User: The target is an ArgP family transcriptional regulator from Actinomycetes, possibly just one domain of it.

Its sequence is: MAAVTAHAEPVPGCSSTRLGGMRYRPMATPAFLARWLPDGVTPAALAGAPVVVYDRDDNLQHGWLRKRAGPAADPPQHFLPSSADYVTAVRLGLGWGMVPDLQRTPADAGRLRELDPDGAVDVILYWQQWRLRSPSLDRVAAAVLSAARKELDRDVGP

The starting design, a 64-residue minibinder, is: QITDEELERIVAAAFRHGPFLVVRKSDDDGPLFIFGAGEGYDDDEFYERNRDLVDKLKAFFRSQ

Predicted complex (target, then binder):
Amino acid sequence: MAAVTAHAEPVPGCSSTRLGGMRYRPMATPAFLARWLPDGVTPAALAGAPVVVYDRDDNLQHGWLRKRAGPAADPPQHFLPSSADYVTAVRLGLGWGMVPDLQRTPADAGRLRELDPDGAVDVILYWQQWRLRSPSLDRVAAAVLSAARKELDRDVGP
Amino acid sequence: QITDEELERIVAAAFRHGPFLVVRKSDDDGPLFIFGAGEGYDDDEFYERNRDLVDKLKAFFRSQ
Repeated sequence: MAAVTAHAEPVPGCSSTRLGGMRYRPMATPAFLARWLPDGVTPAALAGAPVVVYDRDDNLQHGWLRKRAGPAADPPQHFLPSSADYVTAVRLGLGWGMVPDLQRTPADAGRLRELDPDGAVDVILYWQQWRLRSPSLDRVAAAVLSAARKELDRDVGP
Repeated sequence: QITDEELERIVAAAFRHGPFLVVRKSDDDGPLFIFGAGEGYDDDEFYERNRDLVDKLKAFFRSQ
């Protein structure tokens, strides 16, 4: 058993190794902002503005939403359980969403705006694996750690 | 069959492609897990861009 996960506490029988942070920003198209958030990010506007989420268990957008609009906020949701479709839905203006910096392209500078310049969230990722290790699992673990050093931000949070 | 460099490349590509990676238990074998692009619902774009590496990775895990 092995996973890259945002959950710091290991499953019983597993070890956990910190990989680094993946930075997400709340983003939408300028047209979406003009339509749904014309006066900026307010609790009332967020409660009605459509949000794109990965699936029903994705807490990132909902956590961000609840901090700013309260626990009762229940805007329209679009469920896009594909990484490509998720970011594409945001780029097409279907809703706002938390977009990882690693998935943005130079073209996005002209078509996406942050909802809040201070709204970034760092999600710390961990490699968790079964303590009963094998040569194949060790190879994968080494590759995950090596890739994480290059792709993730090691200087975020504890 | 798959080199360490190829393993690193597919993992790096997965970090850049999706919000996070999940390698979970396969129904095939007990403690070994399949790490693959199919975790994100067969993300067609990721698979098409990385077909050779994804196929090698899946074959590697199935042979374990």

Where does it sit?

Advisor: Mainly along the target helix that runs through Arg139, Val140, Ala147 and Glu151, and against strand residues such as Ala2, Val4 and Trp127. All structures and binding effects here come from computation, and none is an experimental finding.

User: The first trial changes the binder's phenylalanine 15 to tyrosine. What happens?

Advisor: Predicted binding is much weaker. Phe15, on the binder's first helix, rests against the target's Ala147, Ala148, Glu151 and Leu152. With tyrosine, no reliable complex emerges. The largely nonpolar patch probably has no room or partner for the added hydroxyl.

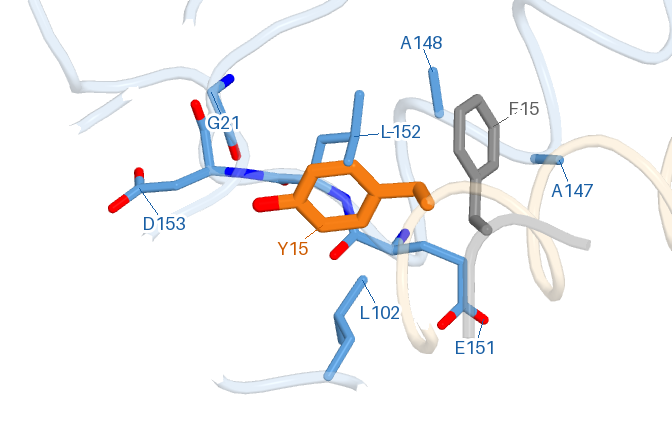
Phenylalanine 15 to tyrosine, overlaid on the baseline pose near Ala147, Glu151 and Leu152, with the old side chain gray, the new one orange and target residues blue. In every panel, a dashed line is a polar contact in that particular model; the discussion ignores those that don't recur across predictions.

User: What about leucine 7 to phenylalanine, with phenylalanine 20 to tyrosine?

Advisor: The pair is predicted to be harmless, without a real gain. Leu7 on the first helix lies against the target's Arg139, and the larger ring also reaches Val140 and Ala143. On the binder's first strand, position 20 goes from no stable contact to grazing the target's Val4.

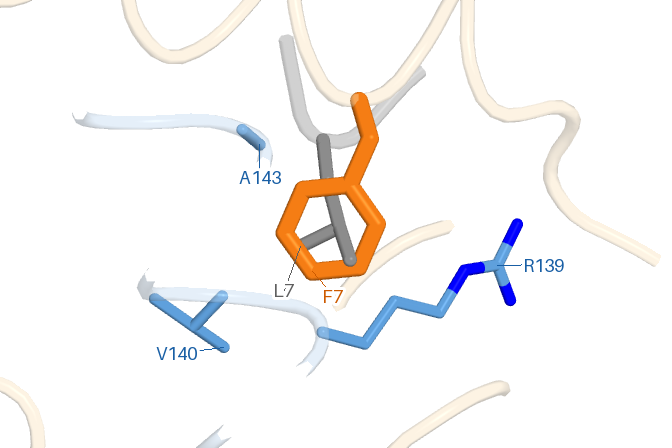
Leucine 7 to phenylalanine, beside the target's Arg139, Val140 and Ala143.

User: Phenylalanine 15 to histidine, with glutamate 45 to tyrosine?

Advisor: This underperforms badly in silico, with no dependable pose. Glu45 on the second helix only skims the target's Ala84, so the likelier cause is another polar ring in Phe15's patch, though the two replacements are not separated.

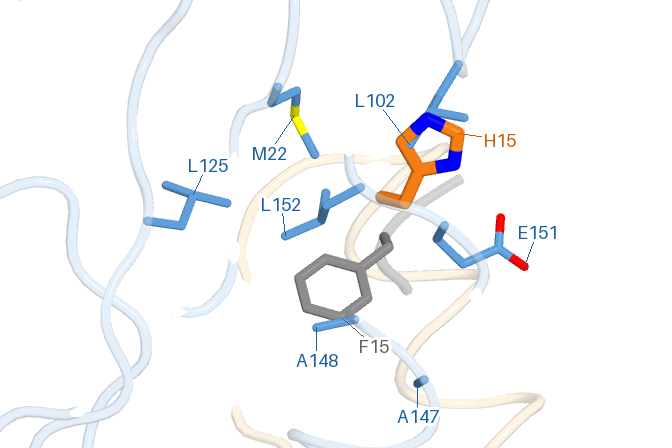
Phenylalanine 15 to histidine, overlaid on the baseline pose near the target's Leu125, Ala148 and Leu152.

User: And isoleucine 2 to alanine?

Advisor: It is predicted to be very harmful, leaving the binder's placement uncertain. Ile2, in the opening loop, hydrogen-bonds to the target's Arg139 through its backbone, which alanine could also do, so the contacts don't explain this. Perhaps the side chain steadies that end of the binder.

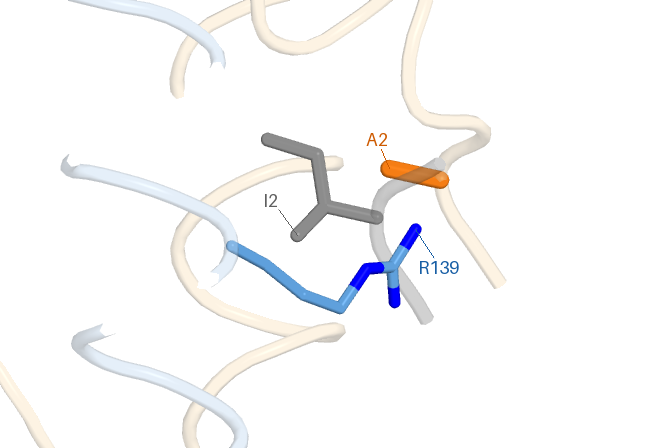
Isoleucine 2 to alanine, beside the target's Arg139.

User: How do tyrosine 41 to arginine and glutamine 64 to aspartate fare?

Advisor: Predicted binding is about the same. Either side chain at loop position 41 just brushes the target's Pro81. At the binder's tail, Asp64 keeps glutamine's contact with the target's Ser136 and adds a hydrogen bond, to no evident benefit.

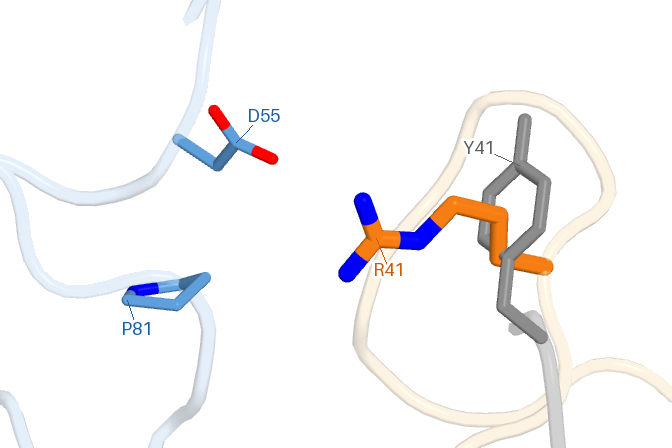
Tyrosine 41 to arginine near the target's Asp55 and Pro81, with the old binder overlaid on the new pose.

User: Valine 23 to arginine, with glutamine 64 to histidine?

Advisor: This performs on a par with the baseline in silico. Val23 on the first strand lies against the target's Ala2 and Trp127. Arginine gives up those contacts, and His64 leaves Ser136. The binder shifts and its Phe15 reaches the target's Leu125, which may compensate.

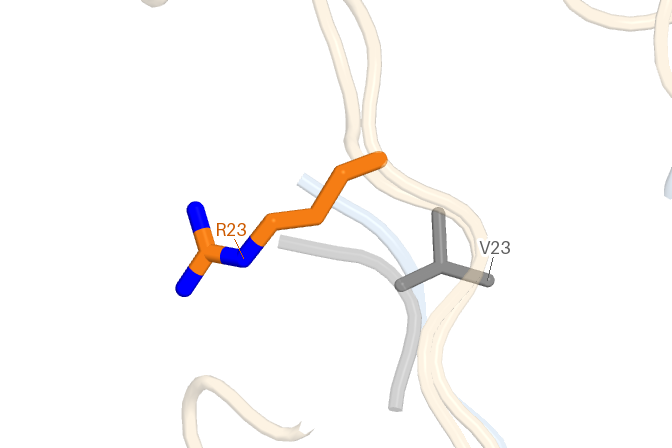
Valine 23 to arginine, with the old binder overlaid on the new pose and no target residue close enough to draw.

User: What does tyrosine 41 to phenylalanine do?

Advisor: It is predicted to be harmless. Without the hydroxyl, the faint touch on the target's Pro81 disappears, while the binder's Val22 picks up the target's Ala3. The hydroxyl seems to contribute little.

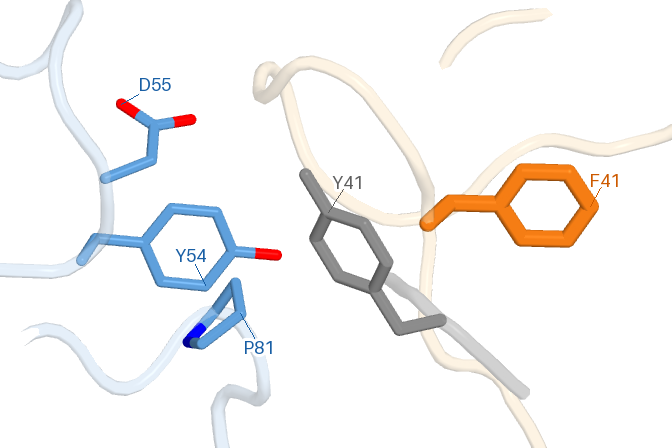
Tyrosine 41 to phenylalanine, near the target's Tyr54, Asp55 and Pro81.

User: Leucine 32 to methionine?

Advisor: Predicted binding hardly moves. Neither side chain, on the binder's second strand, has a lasting target contact, although neighboring Phe33 now meets the target's Val140.

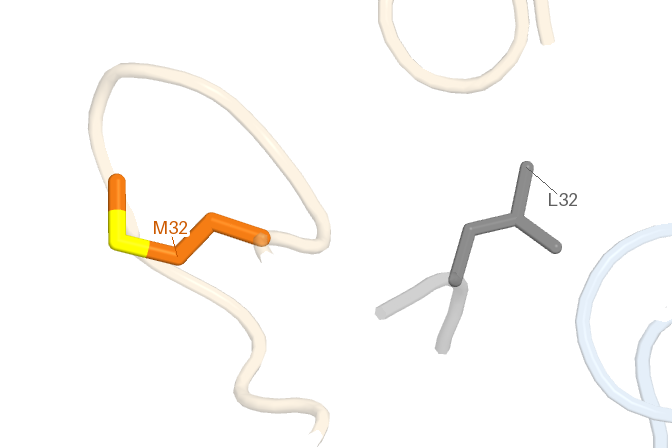
Leucine 32 to methionine, with the old binder overlaid on the new pose and no target residue in range.

User: What about isoleucine 2 to glutamine, with leucine 7 to phenylalanine?

Advisor: Together they are predicted to be very harmful. Both original residues contact the target's Arg139, and the variant has no trustworthy pose. Since Phe7 is tolerated in an earlier pairing and Ala2 is not tolerated alone, suspicion falls on losing isoleucine's hydrophobic bulk.

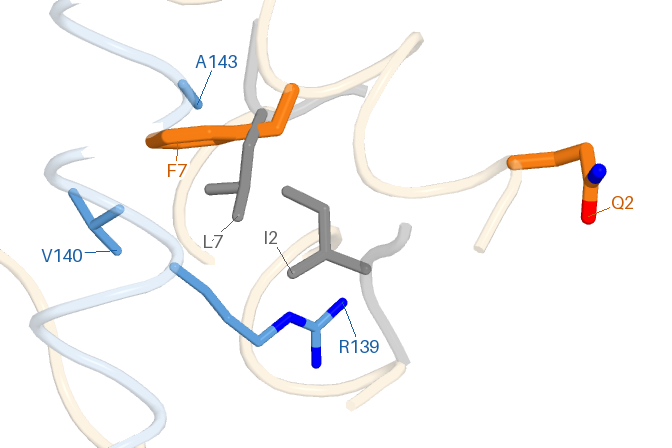
Isoleucine 2 to glutamine and leucine 7 to phenylalanine, by the target's Arg139, Val140 and Ala143.

User: Tyrosine 41 to arginine, now with glutamine 64 to asparagine?

Advisor: The result is level with the baseline in silico. This time Arg41 lies against the target's Ser82 and forms a salt bridge with Asp85, and the binder's Asp42 hydrogen-bonds to the target's Tyr54 and Ser83. Asn64 only grazes Ser136. Such polar contacts may just repay the cost of displacing water.

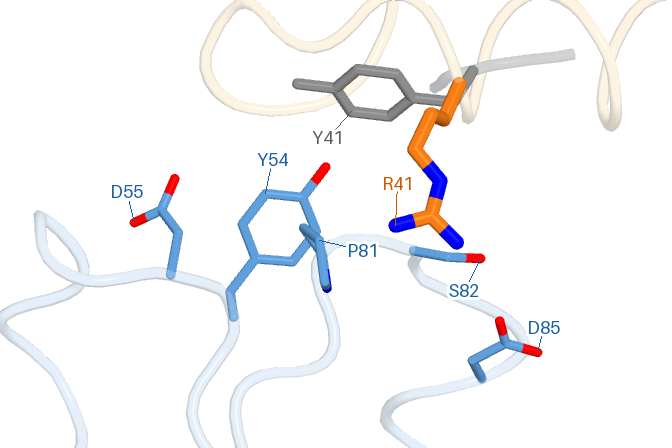
Tyrosine 41 to arginine, near the target's Tyr54, Ser82 and Asp85.

User: Phenylalanine 20 to leucine, with valine 23 to alanine?

Advisor: Predicted binding is essentially unchanged. Leu20 settles against the target's Val4, Thr5 and Leu125, where phenylalanine has no firm contact. Ala23 loses valine's packing on Ala2 and Trp127 but forms a backbone hydrogen bond with Ala2. The gains and losses may cancel.

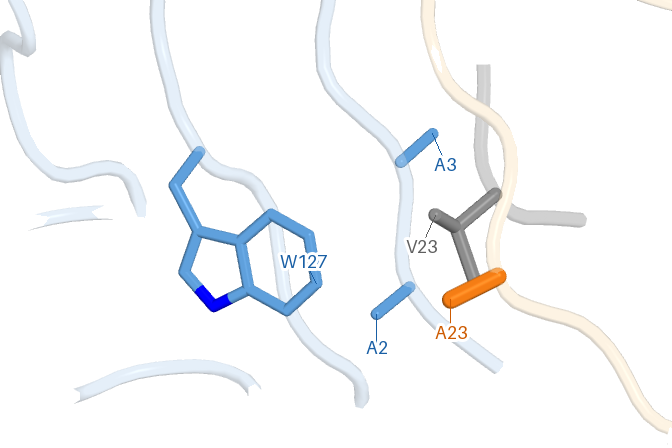
Valine 23 to alanine, beside the target's Ala2, Ala3 and Trp127.

User: Valine 11 to aspartate, with valine 23 to leucine?

Advisor: The variant underperforms severely in silico and finds no convincing pose. Val11 on the first helix nestles against the target's Ala143, Val144 and Ala147, where burying a charge should be costly. Position 23 accepts quite different residues in other trials, making aspartate the probable cause.

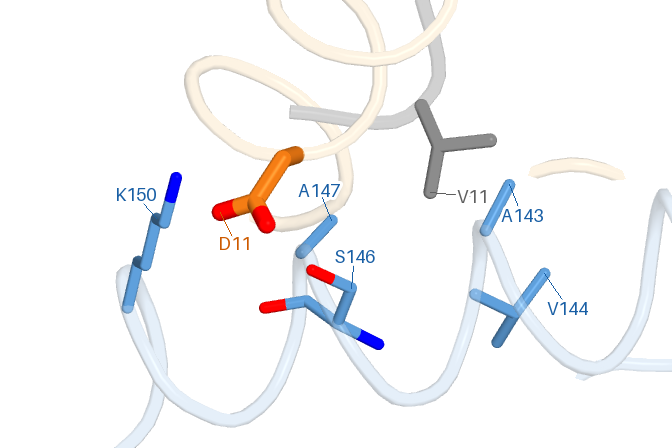
Valine 11 to aspartate, overlaid on the baseline pose near the target's Ala143, Val144 and Ala147.

User: And leucine 7 to alanine?

Advisor: Predicted binding is far weaker, with no reliable pose. Leucine lies against the target's Arg139, and a methyl group probably cannot fill that space. Given the tolerance for phenylalanine, this position seems to need hydrophobic bulk.

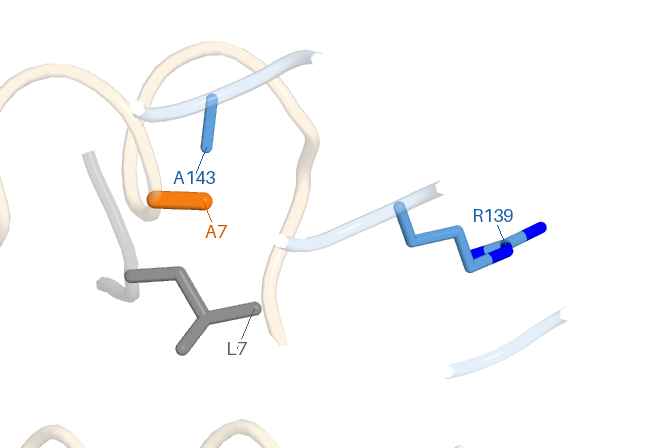
Leucine 7 to alanine, beside the target's Arg139 and Ala143.

User: Arginine 16 to histidine, with valine 23 to isoleucine?

Advisor: This outperforms the baseline in silico and takes its place. Arg16 on the first helix forms a salt bridge with the target's Glu151. Histidine instead fits against Glu151 and Leu102, hydrogen-bonding to the former and to the latter's backbone. Ile23 loses Trp127 but stays against the target's Ala2 and adds a backbone hydrogen bond there, as paired strands do. Either replacement could account for the gain.

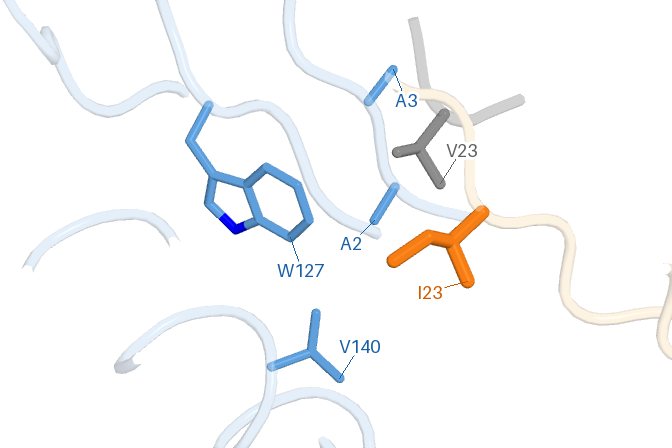
Valine 23 to isoleucine, near the target's Ala2, Trp127 and Val140.

User: From there, histidine 17 to alanine, with phenylalanine 60 to leucine?

Advisor: The pair is predicted to be helpful, and both are carried forward. His17's backbone hydrogen bond to the target's Gln103 gives way to light contact with Gln103 and Ser83. Leu60, on the second helix, keeps phenylalanine's contact with Ser136.

The binder's Phe20 moves from the target's Thr5 to Leu125, its Leu21 packing shifts from Val4 to Trp127, and its Phe61 gains Leu137. Smaller side chains may let these hydrophobic neighbors settle better, but neither replacement can be credited separately.

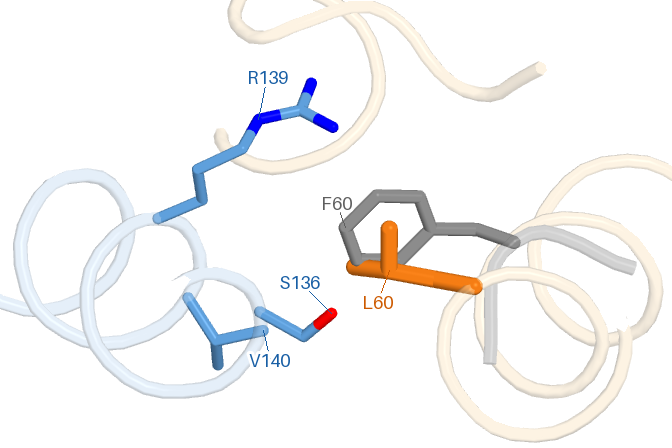
Phenylalanine 60 to leucine, near the target's Ser136, Arg139 and Val140.

User: Alanine 12 to arginine, with leucine 21 to alanine?

Advisor: Predicted binding is weaker. Ala12 on the first helix touches the target's Glu151. Arginine adds a salt bridge there and reaches Ala147, but brings its charge close to the positive Lys150. Ala21 loses leucine's packing on Trp127 and the backbone hydrogen bond with Val4, and the binder's Ile23 loses its bond to Ala2. Repulsion, loosened strand pairing or both could be responsible.

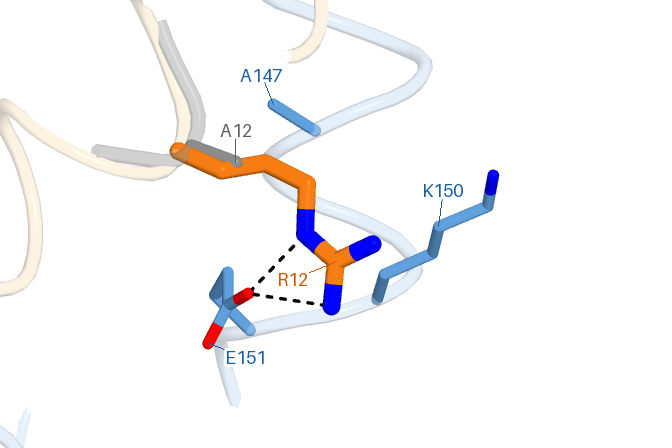
Alanine 12 to arginine, beside the target's Ala147, Lys150 and Glu151.

User: What about leucine 57 to alanine?

Advisor: It is predicted to be helpful and joins the baseline. Leu57 on the second helix only brushes the target's Val140, and alanine makes no lasting contact, so the benefit is probably indirect. The binder's Phe15, Ile23 and Phe33 gain packing on the target's Leu125, Ala2 and Val140, respectively, while Val22 leaves Ala3 and Leu60 stops packing on Ser136. Removing bulk may allow a closer fit.

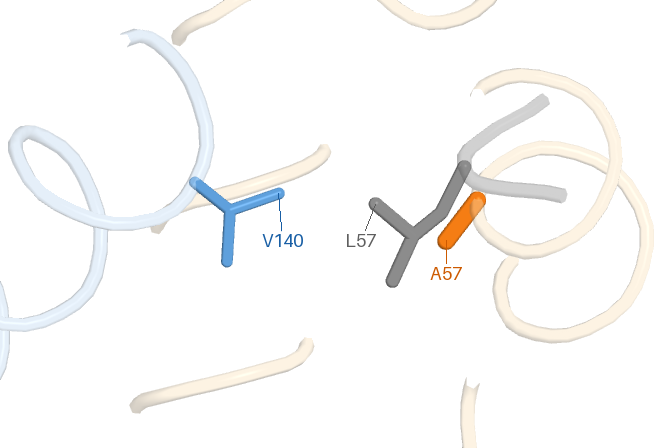
Leucine 57 to alanine, beside the target's Val140.

User: Glycine 38 to proline, with glutamine 64 to aspartate?

Advisor: This underperforms by a wide margin in silico. Loop residue Gly38 skims the target's Asp55, whereas proline has no stable contact, and neither does position 64, before or after. The binder's Ala37 loses the target's Tyr54 and its Leu21 loses Trp127, although Tyr41 gains Tyr54 and Leu60 regains Ser136. As Asp64 is tolerated in an earlier design, rigid proline plausibly distorts the loop.

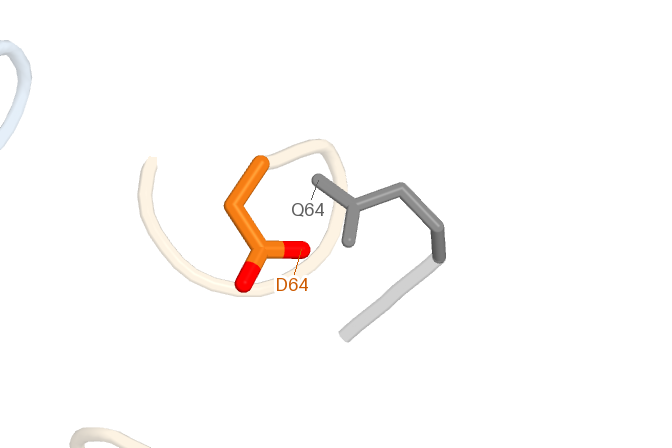
Glutamine 64 to aspartate, with the old binder overlaid on the new pose and no target residue near enough to draw.

User: Phenylalanine 15 to tyrosine, with tyrosine 41 to arginine?

Advisor: Predicted binding is much weaker, with no credible pose. Phe15 now contacts the target's Leu125 as well as its original patch, while Tyr41 has no firm contact. The earlier trials of both replacements point to the hydroxyl at position 15.

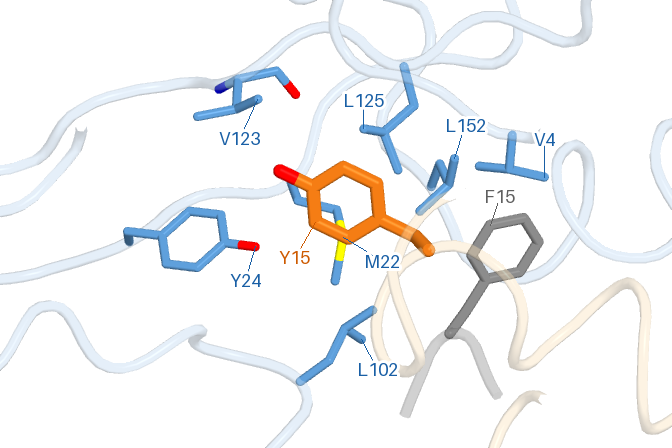
Phenylalanine 15 to tyrosine, overlaid on the baseline pose near the target's Leu102, Leu125 and Leu152.

User: Which design comes out best overall?

Advisor: The one combining arginine 16 to histidine, histidine 17 to alanine, valine 23 to isoleucine, leucine 57 to alanine and phenylalanine 60 to leucine. It far outperforms the start in silico, and its interface is modelled with confidence.

Its sequence is: QITDEELERIVAAAFHAGPFLVIRKSDDDGPLFIFGAGEGYDDDEFYERNRDLVDKAKALFRSQ

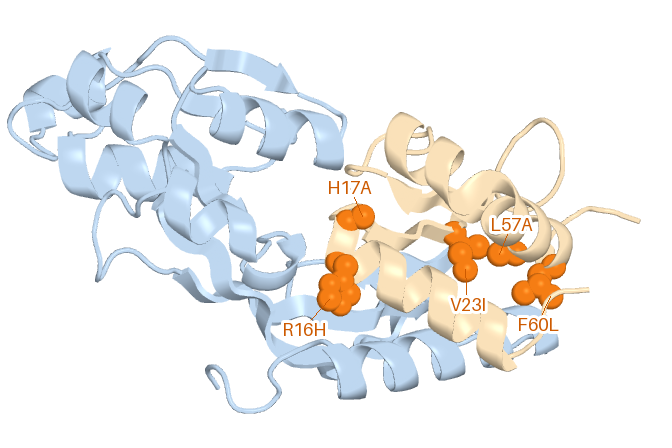
The final complex, with the target pale blue, the binder pale orange and side chains that differ from the start as orange spheres.

User: So what does this target want from a binder?

Advisor: The predictions favor a hydrophobic helix face along the target's Arg139 to Leu152 stretch: a bulky side chain at binder position 7, nonpolar valine at 11 and phenylalanine at 15, with isoleucine kept at 2. Around that face, the binder's Asp4 and Glu8 pair with the target's Arg139 and Lys150, and His16 links Glu151 with Leu102.

The best design also pairs a strand, through Leu21 and Ile23, with the target's first residues, and covers Val140 with Phe33 and Phe61. Less bulk is favored at 57, and at 17 and 60 taken together. Positions 32, 41 and 64 appear tolerant, and extra polar contacts at 41 and 64 bring no predicted gain.

The predictions argue against polar rings at 15 and trimming 2 or 7 to alanine. Less certainly, because these come in pairs, they disfavor glutamine at 2, aspartate at 11, proline at 38, and arginine at 12 combined with alanine at 21.